Biochemist: A tryptophan sits on a helix of the target, a HEPN domain-containing protein from the TACK group, with two tyrosines a little further along the chain. The starting design against this site is a 93-residue minibinder.

The target sequence is: MGNPSHHAKIAEENFRGALAELENGRFSNVGLLCLRALEQMIEACASKEHLHFHEHPRIAHMDRRSWLKAHHPDLLVIWDQLWGIYGALGYGGQNGERAEQALTMLKKCLGELSKREKIEIGGL

The starting binder is: MTEDEFEALVKRVFRRAAEEAVAARRARGEDVSLGQELVEYDAETMTGFVLAEFDGQEIPSFDELAEALAGYPQFQALSHDQIVDLLRAAADS

In silico complex, binder last:
């Protein structure tokens, strides 16, 4: 069971990792780490309400998406786009342009969640 | 088959697809240092999506399941019959 600061720290670590992977041209890793960063930030926000989606892995992604839709519906498009980019980078043989796009959208989404939910996250 | 057997079947299919994708990228010379994490993430995550599509419904036939899987990036290059063949192979393991 995690708390907001624990999940936010993991989110920051994954975001910083995604930046490093982009710099080193490992674009499929960028897609994975971007999704993990956003998932952890959603977990940080949800843990303030004592919701711990990671404890139920089979449905966790549906629950995270539903949480985001319910609390921050304008950010749902970023969630859906990051999933599309993840598939393209992992299975579509994609280039660094998609990886840069993923990081740009992730940074925006993390920044908004940090502001709205009052959860600090560094590296933005 | 049971719901647990259905979940295991879907997970095996996604795990295989992820393993093949990692292998193909390594064969191209890509540094896939997170390859095992990708495999585990895909197997759990995509299985969850498929199970949610059929939640509250009867377990689908292989034709119905292949139709659903065709929308996933792991299978977009495959024909319907190729996906059904993968499901049958996974069911036999």
């Amino acid at each position: 069971m995690g708390n907001p600061s624990h999940h936010a720290k993991i989110a920051e670590e994954n975001f910083r990792g995604a930046l490093a992977e982009l710099e080193n041209g490992r674009f499929s890793n960028v897609g994975l780490l971007c999704l993990r960063a956003l998932e952890q930030m959603i977990e940080a926000c949800a843990s303030k309400e004592h919701l711990h989606f990671h404890e139920h892995p089979r449905i966790a992604h549906m629950d995270r998406r539903s949480w985001l839709k319910a609390h921050h519906p304008d950010l749902l498009v970023i969630w859906d786009q990051l999933w599309g980019i993840y598939g393209a980078l992992g299975y579509g043989g994609q280039n660094g342009e998609r990886a840069e796009q993923a990081l740009t959208m992730l940074k925006k989404c993390l920044g908004e969640l940090s502001k709205r939910e009052k959860i600090e996250i560094g590296g933005l | 088959m049971t719901e647990d057997e259905f979940e295991a079947l879907v997970k095996r299919v996604f795990r295989r697809a992820a393993e093949e994708a990692v292998a193909a990228r390594r064969a191209r010379g890509e540094d896939v240092s997170l390859g095992q994490e990708l495999v585990e993430y895909d197997a759990e995550t995509m299985t969850g999506f498929v199970l949610a599509e059929f939640d509250g419904q009867e377990i689908p036939s292989f034709d119905e399941l292949a139709e659903a899987l065709a929308g996933y990036p792991q299978f977009q290059a495959l024909s319907h019959d190729q996906i059904v063949d993968l499901l049958r192979a996974a069911a036999d393991s």

Structural biologist: Every structure and binding effect I describe is a computed prediction, not an experimental finding. All mutations are in the binder.

Biochemist: Is predicted binding worse or better with p.Glu7Tyr + p.Arg25Lys + p.Met46Phe?

Structural biologist: In binder helix 1, Glu7 forms a salt bridge with target Arg58, and Arg25 hydrogen-bonds to target Ser28. Met46, in helix 2, lies against target Trp83 and Tyr86. The prediction is far better, and this becomes the working design.

Tyr7 now rests against target Arg58, which gains a salt bridge with binder Asp4. Lys25 keeps the serine bond, adds one to the backbone of target Leu89 and contacts target Gly90. Phe46 meets the same aromatic pair, which may suit a ring. Binder Leu38 also reaches target Ser28, while binder Glu37 loses its salt bridge to target Arg36. No single mutation can take the credit.

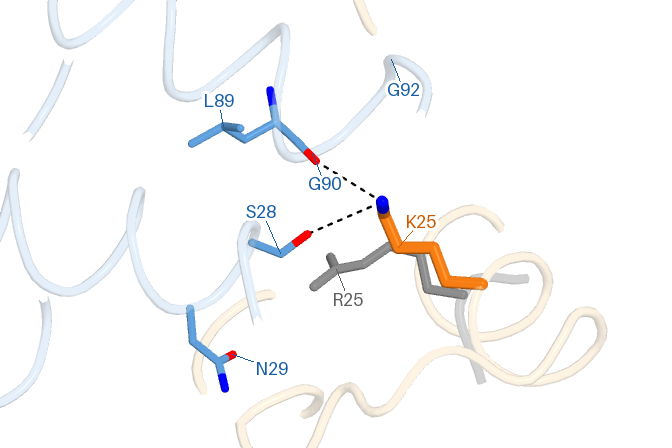
The p.Arg25Lys site, with the old side chain gray, the new one orange and target residues, including Ser28, Leu89 and Gly90, blue. Dashes in these pictures mark polar contacts in a single prediction; some don't hold up in repeat predictions, and the text doesn't count them.

Biochemist: Is p.Asp42Val something I'd regret ordering?

Structural biologist: Asp42, in helix 2, hydrogen-bonds to target Tyr86 and Tyr91. You probably would, as predicted binding is far worse. No reliable pose emerges, presumably because valine cannot accept bonds from the tyrosine hydroxyls.

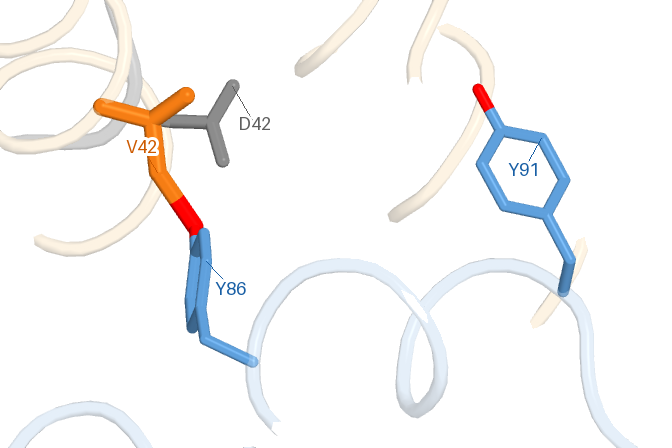
Mutation p.Asp42Val beside target Tyr86 and Tyr91.

Biochemist: Does p.Lys25Ala + p.Asp42Val + p.Thr45Ile make the binder stick better?

Structural biologist: Lys25 bonds to target Ser28 and Leu89, Asp42 to those tyrosines, and Thr45 sits against target His61 and Trp83. No, modelled binding is much worse, and the binder's placement is uncertain. The valine alone does comparable damage, so this step says little about its companions.

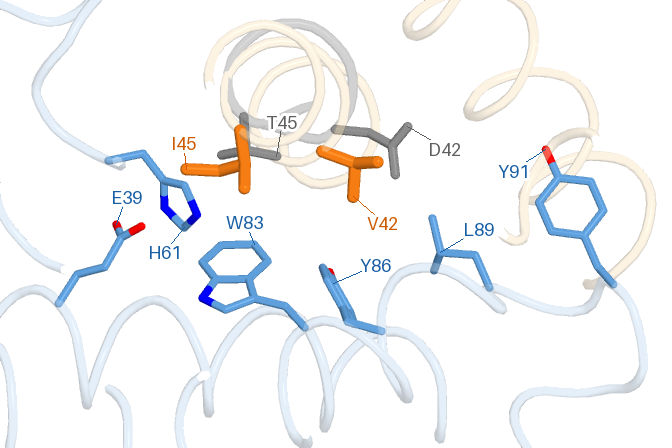
Mutations p.Asp42Val + p.Thr45Ile near target His61, Trp83, Tyr86 and Tyr91.

Biochemist: Would it bind better or worse after p.Leu34Asn?

Structural biologist: Leu34, in the loop before helix 2, nestles against target Asn29, Leu32 and Leu33. Far worse, by prediction. Asparagine only grazes target Asn29, suggesting that the leucine patch needs a hydrophobic partner. Binder Ser33 loses its bond to that asparagine, and binder Lys25 lets go of target Leu89 and Gly90, although binder Glu37 regains its salt bridge.

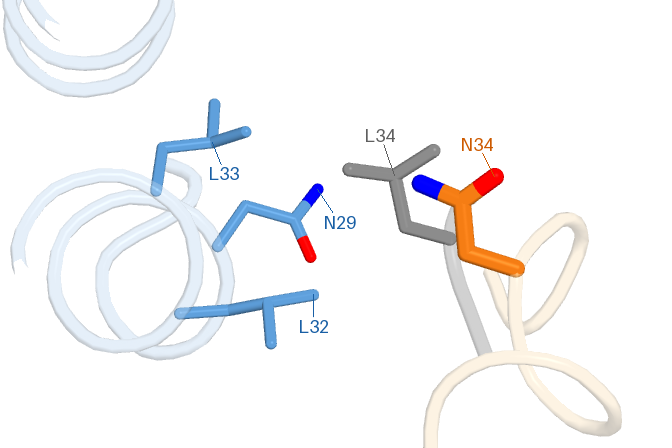
Mutation p.Leu34Asn with target Asn29, Leu32 and Leu33.

Biochemist: Is binding worse or better with p.Asp4Ser?

Structural biologist: Asp4, early in helix 1, pairs with target Arg58. The computed result is worse. Serine finds no lasting contact, probably because it lacks the charge that attracts arginine.

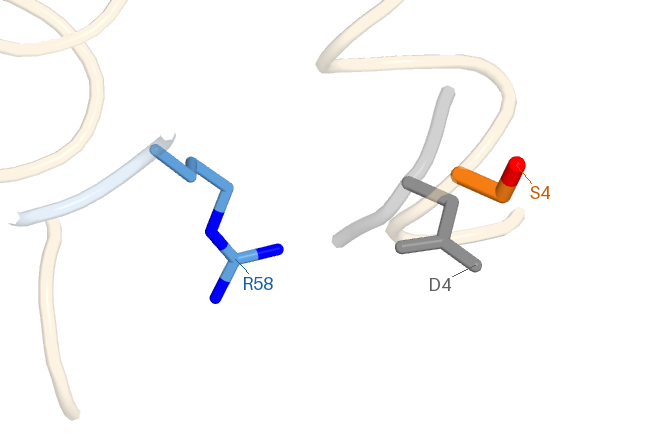
Mutation p.Asp4Ser near target Arg58.

Biochemist: Would I regret ordering p.Ala18Trp?

Structural biologist: Ala18, in helix 1, just brushes target Tyr91. Probably, since expected binding falls steeply. There is no trustworthy pose to inspect, but tryptophan may simply not fit. A light contact need not mean spare room.

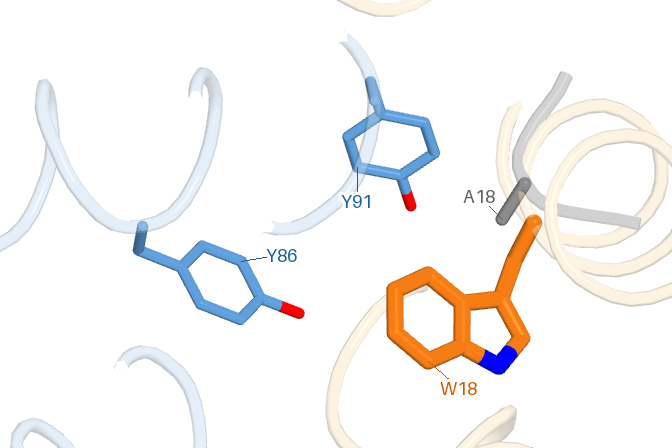
Mutation p.Ala18Trp beside target Tyr86 and Tyr91.

Biochemist: Does p.Glu44Asp improve the grip?

Structural biologist: Glu44, in helix 2, skims target Pro57 and Arg58. No, predicted binding stays roughly where it is, so the mutation is not kept. Aspartate skims target His61 instead, and preserving the charge may be enough at this edge.

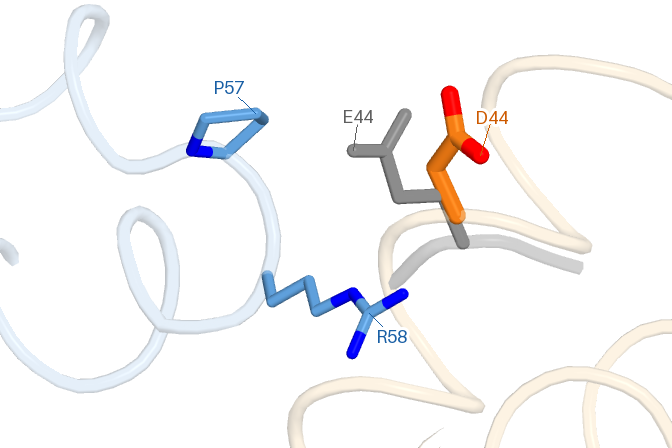
Mutation p.Glu44Asp with target Pro57 and Arg58.

Biochemist: Better or worse after p.Gly48Ala?

Structural biologist: Gly48, in helix 2, hardly reaches target Arg58. Neither; modelled binding is similar, and glycine stays. Alanine lightly touches target Arg58, His61 and Met62, while binder Phe46 loses contact with target Trp83. Gain and loss may cancel.

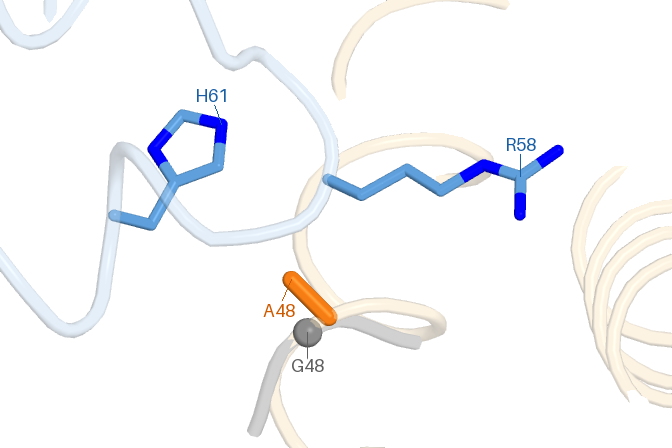
Mutation p.Gly48Ala near target Arg58 and His61.

Biochemist: Is binding worse or better with p.Gln74Pro?

Structural biologist: Gln74, in a later loop, leans on target Tyr91. Better, by prediction, so proline joins the working design. The contact partner is unchanged and doesn't explain the gain. Proline restricts the backbone and may steady the loop against the ring.

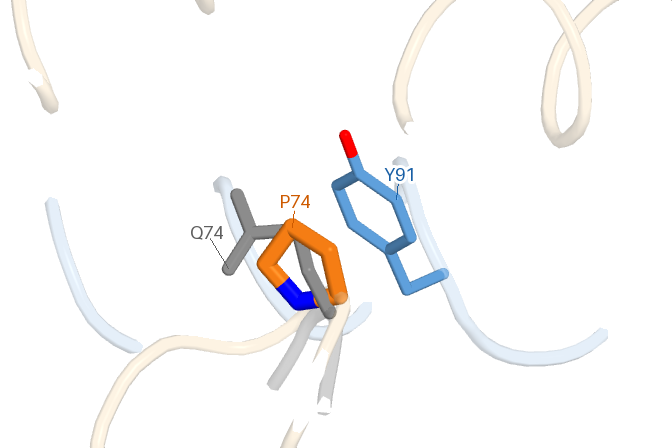
Mutation p.Gln74Pro beside target Tyr91.

Biochemist: Is p.Glu30Gln + p.Leu34Lys + p.Thr45Gln an order I'd regret?

Structural biologist: Loop residue Glu30 contacts target Gln94, Leu34 covers the target's leucine patch, and Thr45 meets target His61 and Trp83. Probably; computed binding is far worse, with no dependable pose. A charge on the hydrophobic patch is a plausible cause, but this step doesn't isolate it.

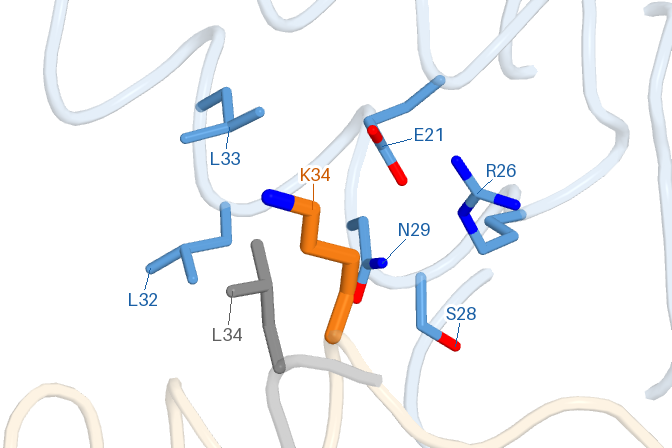
Mutation p.Leu34Lys, laid onto the earlier design's pose, with target Asn29, Leu32 and Leu33.

Biochemist: Does p.Glu44Ser make it stick better?

Structural biologist: Glu44 now only grazes target Pro57 and His61. No, binding is predicted to worsen. Serine still grazes that histidine, so contacts explain little. Since aspartate is tolerated, negative charge may matter, perhaps through longer-range attraction to target Arg58.

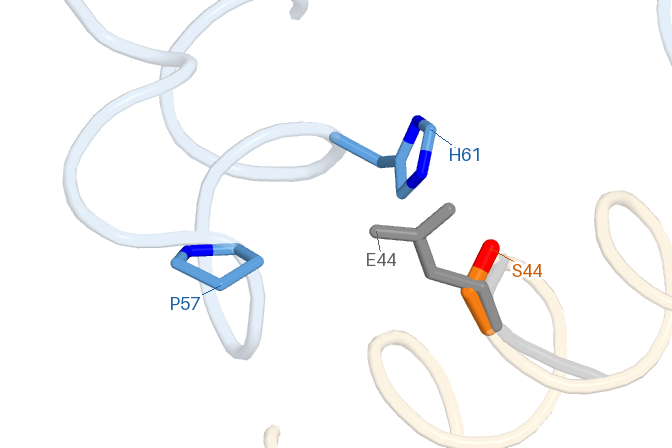
Mutation p.Glu44Ser with target Pro57 and His61.

Biochemist: Would it bind better or worse after p.Phe49Leu?

Structural biologist: Phe49, in helix 2, spans target His61, Met62 and Trp83. Worse, the model suggests. Leucine retains only the histidine, which also loses contact with binder Tyr41. A broad ring seems better able to bridge this surface.

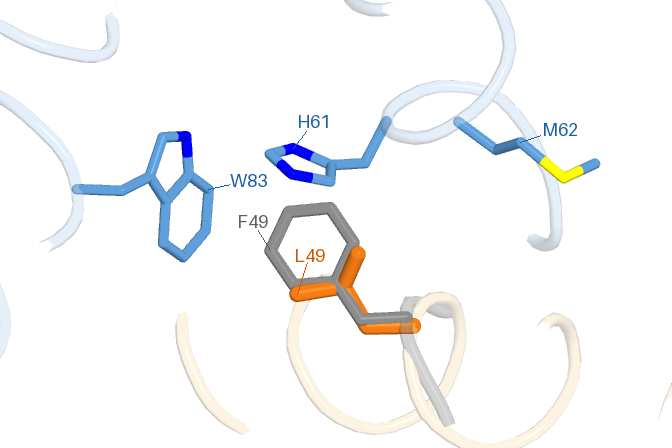
Mutation p.Phe49Leu beside target His61, Met62 and Trp83.

Biochemist: Is binding worse or better with p.Leu34Glu + p.Leu38Phe + p.Thr45Ile?

Structural biologist: Leu34 occupies the leucine patch, Leu38 in helix 2 contacts target Ser28, Leu32 and Tyr86, and Thr45 meets target His61 and Trp83. The prediction is much worse, without a convincing placement. Buried charge or crowding could be responsible, but the effects cannot be separated.

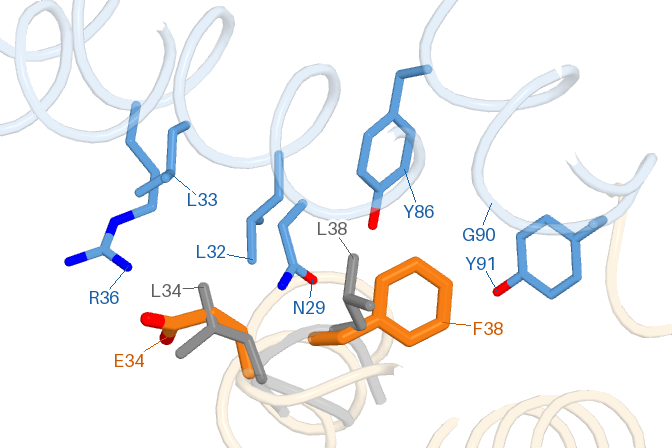
Mutations p.Leu34Glu + p.Leu38Phe near target Leu32, Leu33 and Tyr86.

Biochemist: Would I regret p.Thr45Ser?

Structural biologist: Thr45 presses against target His61 and Trp83 from helix 2. No, predicted binding improves, and the working design takes serine. It keeps both partners, so the reason is unclear. Removing a methyl group may ease a tight fit.

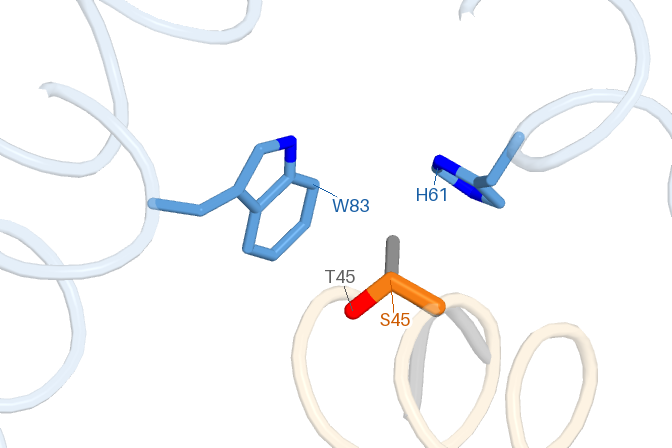
Mutation p.Thr45Ser with target His61 and Trp83.

Biochemist: Does p.Ala17Met help it hold on?

Structural biologist: Ala17, in helix 1, has only a glancing contact with target Tyr91. No, expected binding is about the same, and alanine stays. Methionine's contact is also glancing, so its extra length probably lies outside the interface.

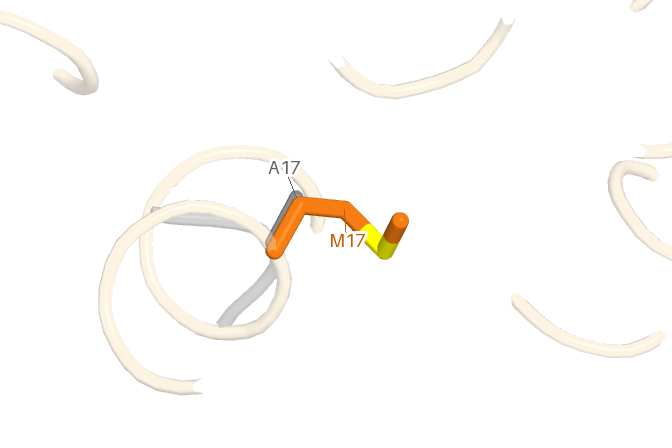
Mutation p.Ala17Met, with no target residue close enough to draw.

Biochemist: Better or worse after p.Lys25Phe?

Structural biologist: Lys25 bonds to target Ser28 and the Leu89 backbone, and lies along target Gly90. Far worse in the model, which finds no reliable pose. Phenylalanine's side chain cannot donate those hydrogen bonds and may be too bulky.

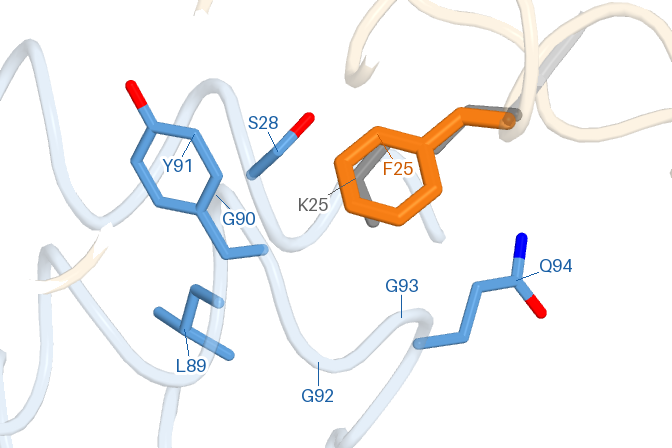
Mutation p.Lys25Phe near target Ser28, Leu89 and Gly90.

Biochemist: Is binding worse or better with p.Glu30Arg + p.Val32Phe + p.Ser33Asp?

Structural biologist: In the binder loop, Glu30 contacts target Gln94, Val32 brushes target Asn29, and Ser33 hydrogen-bonds to that asparagine. Computed binding is far worse. Arg30 and Phe32 merely skim target Gly25 and Arg26, respectively. Asp33 forms a salt bridge with target Arg26, and binder Ser45 gains a hydrogen bond to target His61. These apparently don't compensate for the original loop contacts, though no one mutation can be blamed.

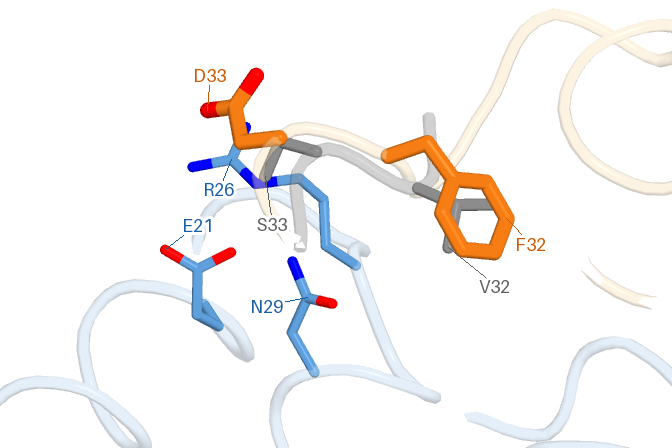
Mutations p.Val32Phe + p.Ser33Asp with target Glu21, Arg26 and Asn29.

Biochemist: Would I regret ordering p.Ser33Tyr + p.Phe49Tyr + p.Leu51Asp?

Structural biologist: Ser33 bonds to target Asn29, Phe49 spans target His61, Met62 and Trp83, and Leu51 in helix 2 has no stable target contact. Probably; predicted binding drops sharply, leaving the pose uncertain. Either tyrosine might crowd its site, or aspartate might destabilize the helix.

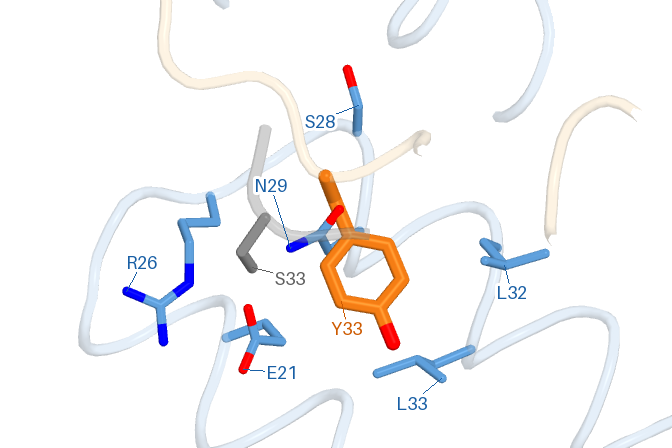
Mutation p.Ser33Tyr, laid onto the earlier design's pose, near target Arg26, Ser28 and Asn29.

Biochemist: Which design comes out best overall?

Structural biologist: The one carrying p.Glu7Tyr + p.Arg25Lys + p.Thr45Ser + p.Met46Phe + p.Gln74Pro. It is predicted to bind far better than the start, with a confidently modelled interface.

Its sequence is: MTEDEFYALVKRVFRRAAEEAVAAKRARGEDVSLGQELVEYDAESFTGFVLAEFDGQEIPSFDELAEALAGYPPFQALSHDQIVDLLRAAADS

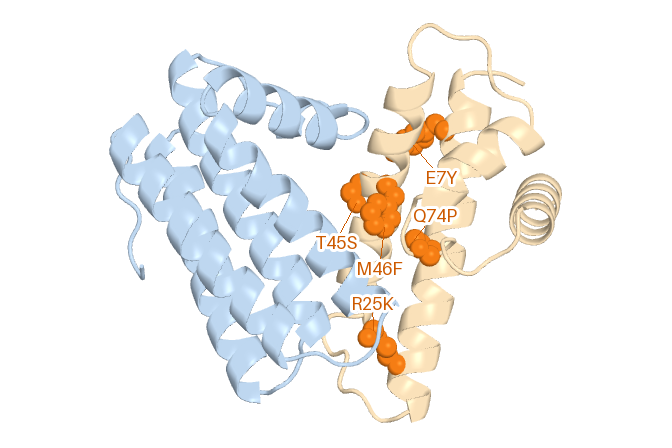
The whole final complex, with the target pale blue, the binder pale orange and side chains that differ from the start as orange spheres.

Biochemist: So what does this target want from a binder?

Structural biologist: The predictions favor an aromatic face on helix 2, with binder Tyr41, Phe46 and Phe49 around target Trp83. Tyr41 also hydrogen-bonds to target Glu39, though no step varies it. They favor a small serine at binder position 45, Asp42 to accept bonds from target Tyr86 and Tyr91, and binder Pro74 against the latter ring.

Around that core, they favor binder Lys25 as a hydrogen-bond donor, Leu34 as hydrophobic cover for target Leu32 and Leu33, and the original loop around binder Ser33. Acidic side chains are preferred at binder positions 4 and 44, near target Arg58.

On these predictions, avoid a polar residue at binder position 34, valine at 42, bulky rings at 18 or 25, and replacing the ring at 49 with leucine.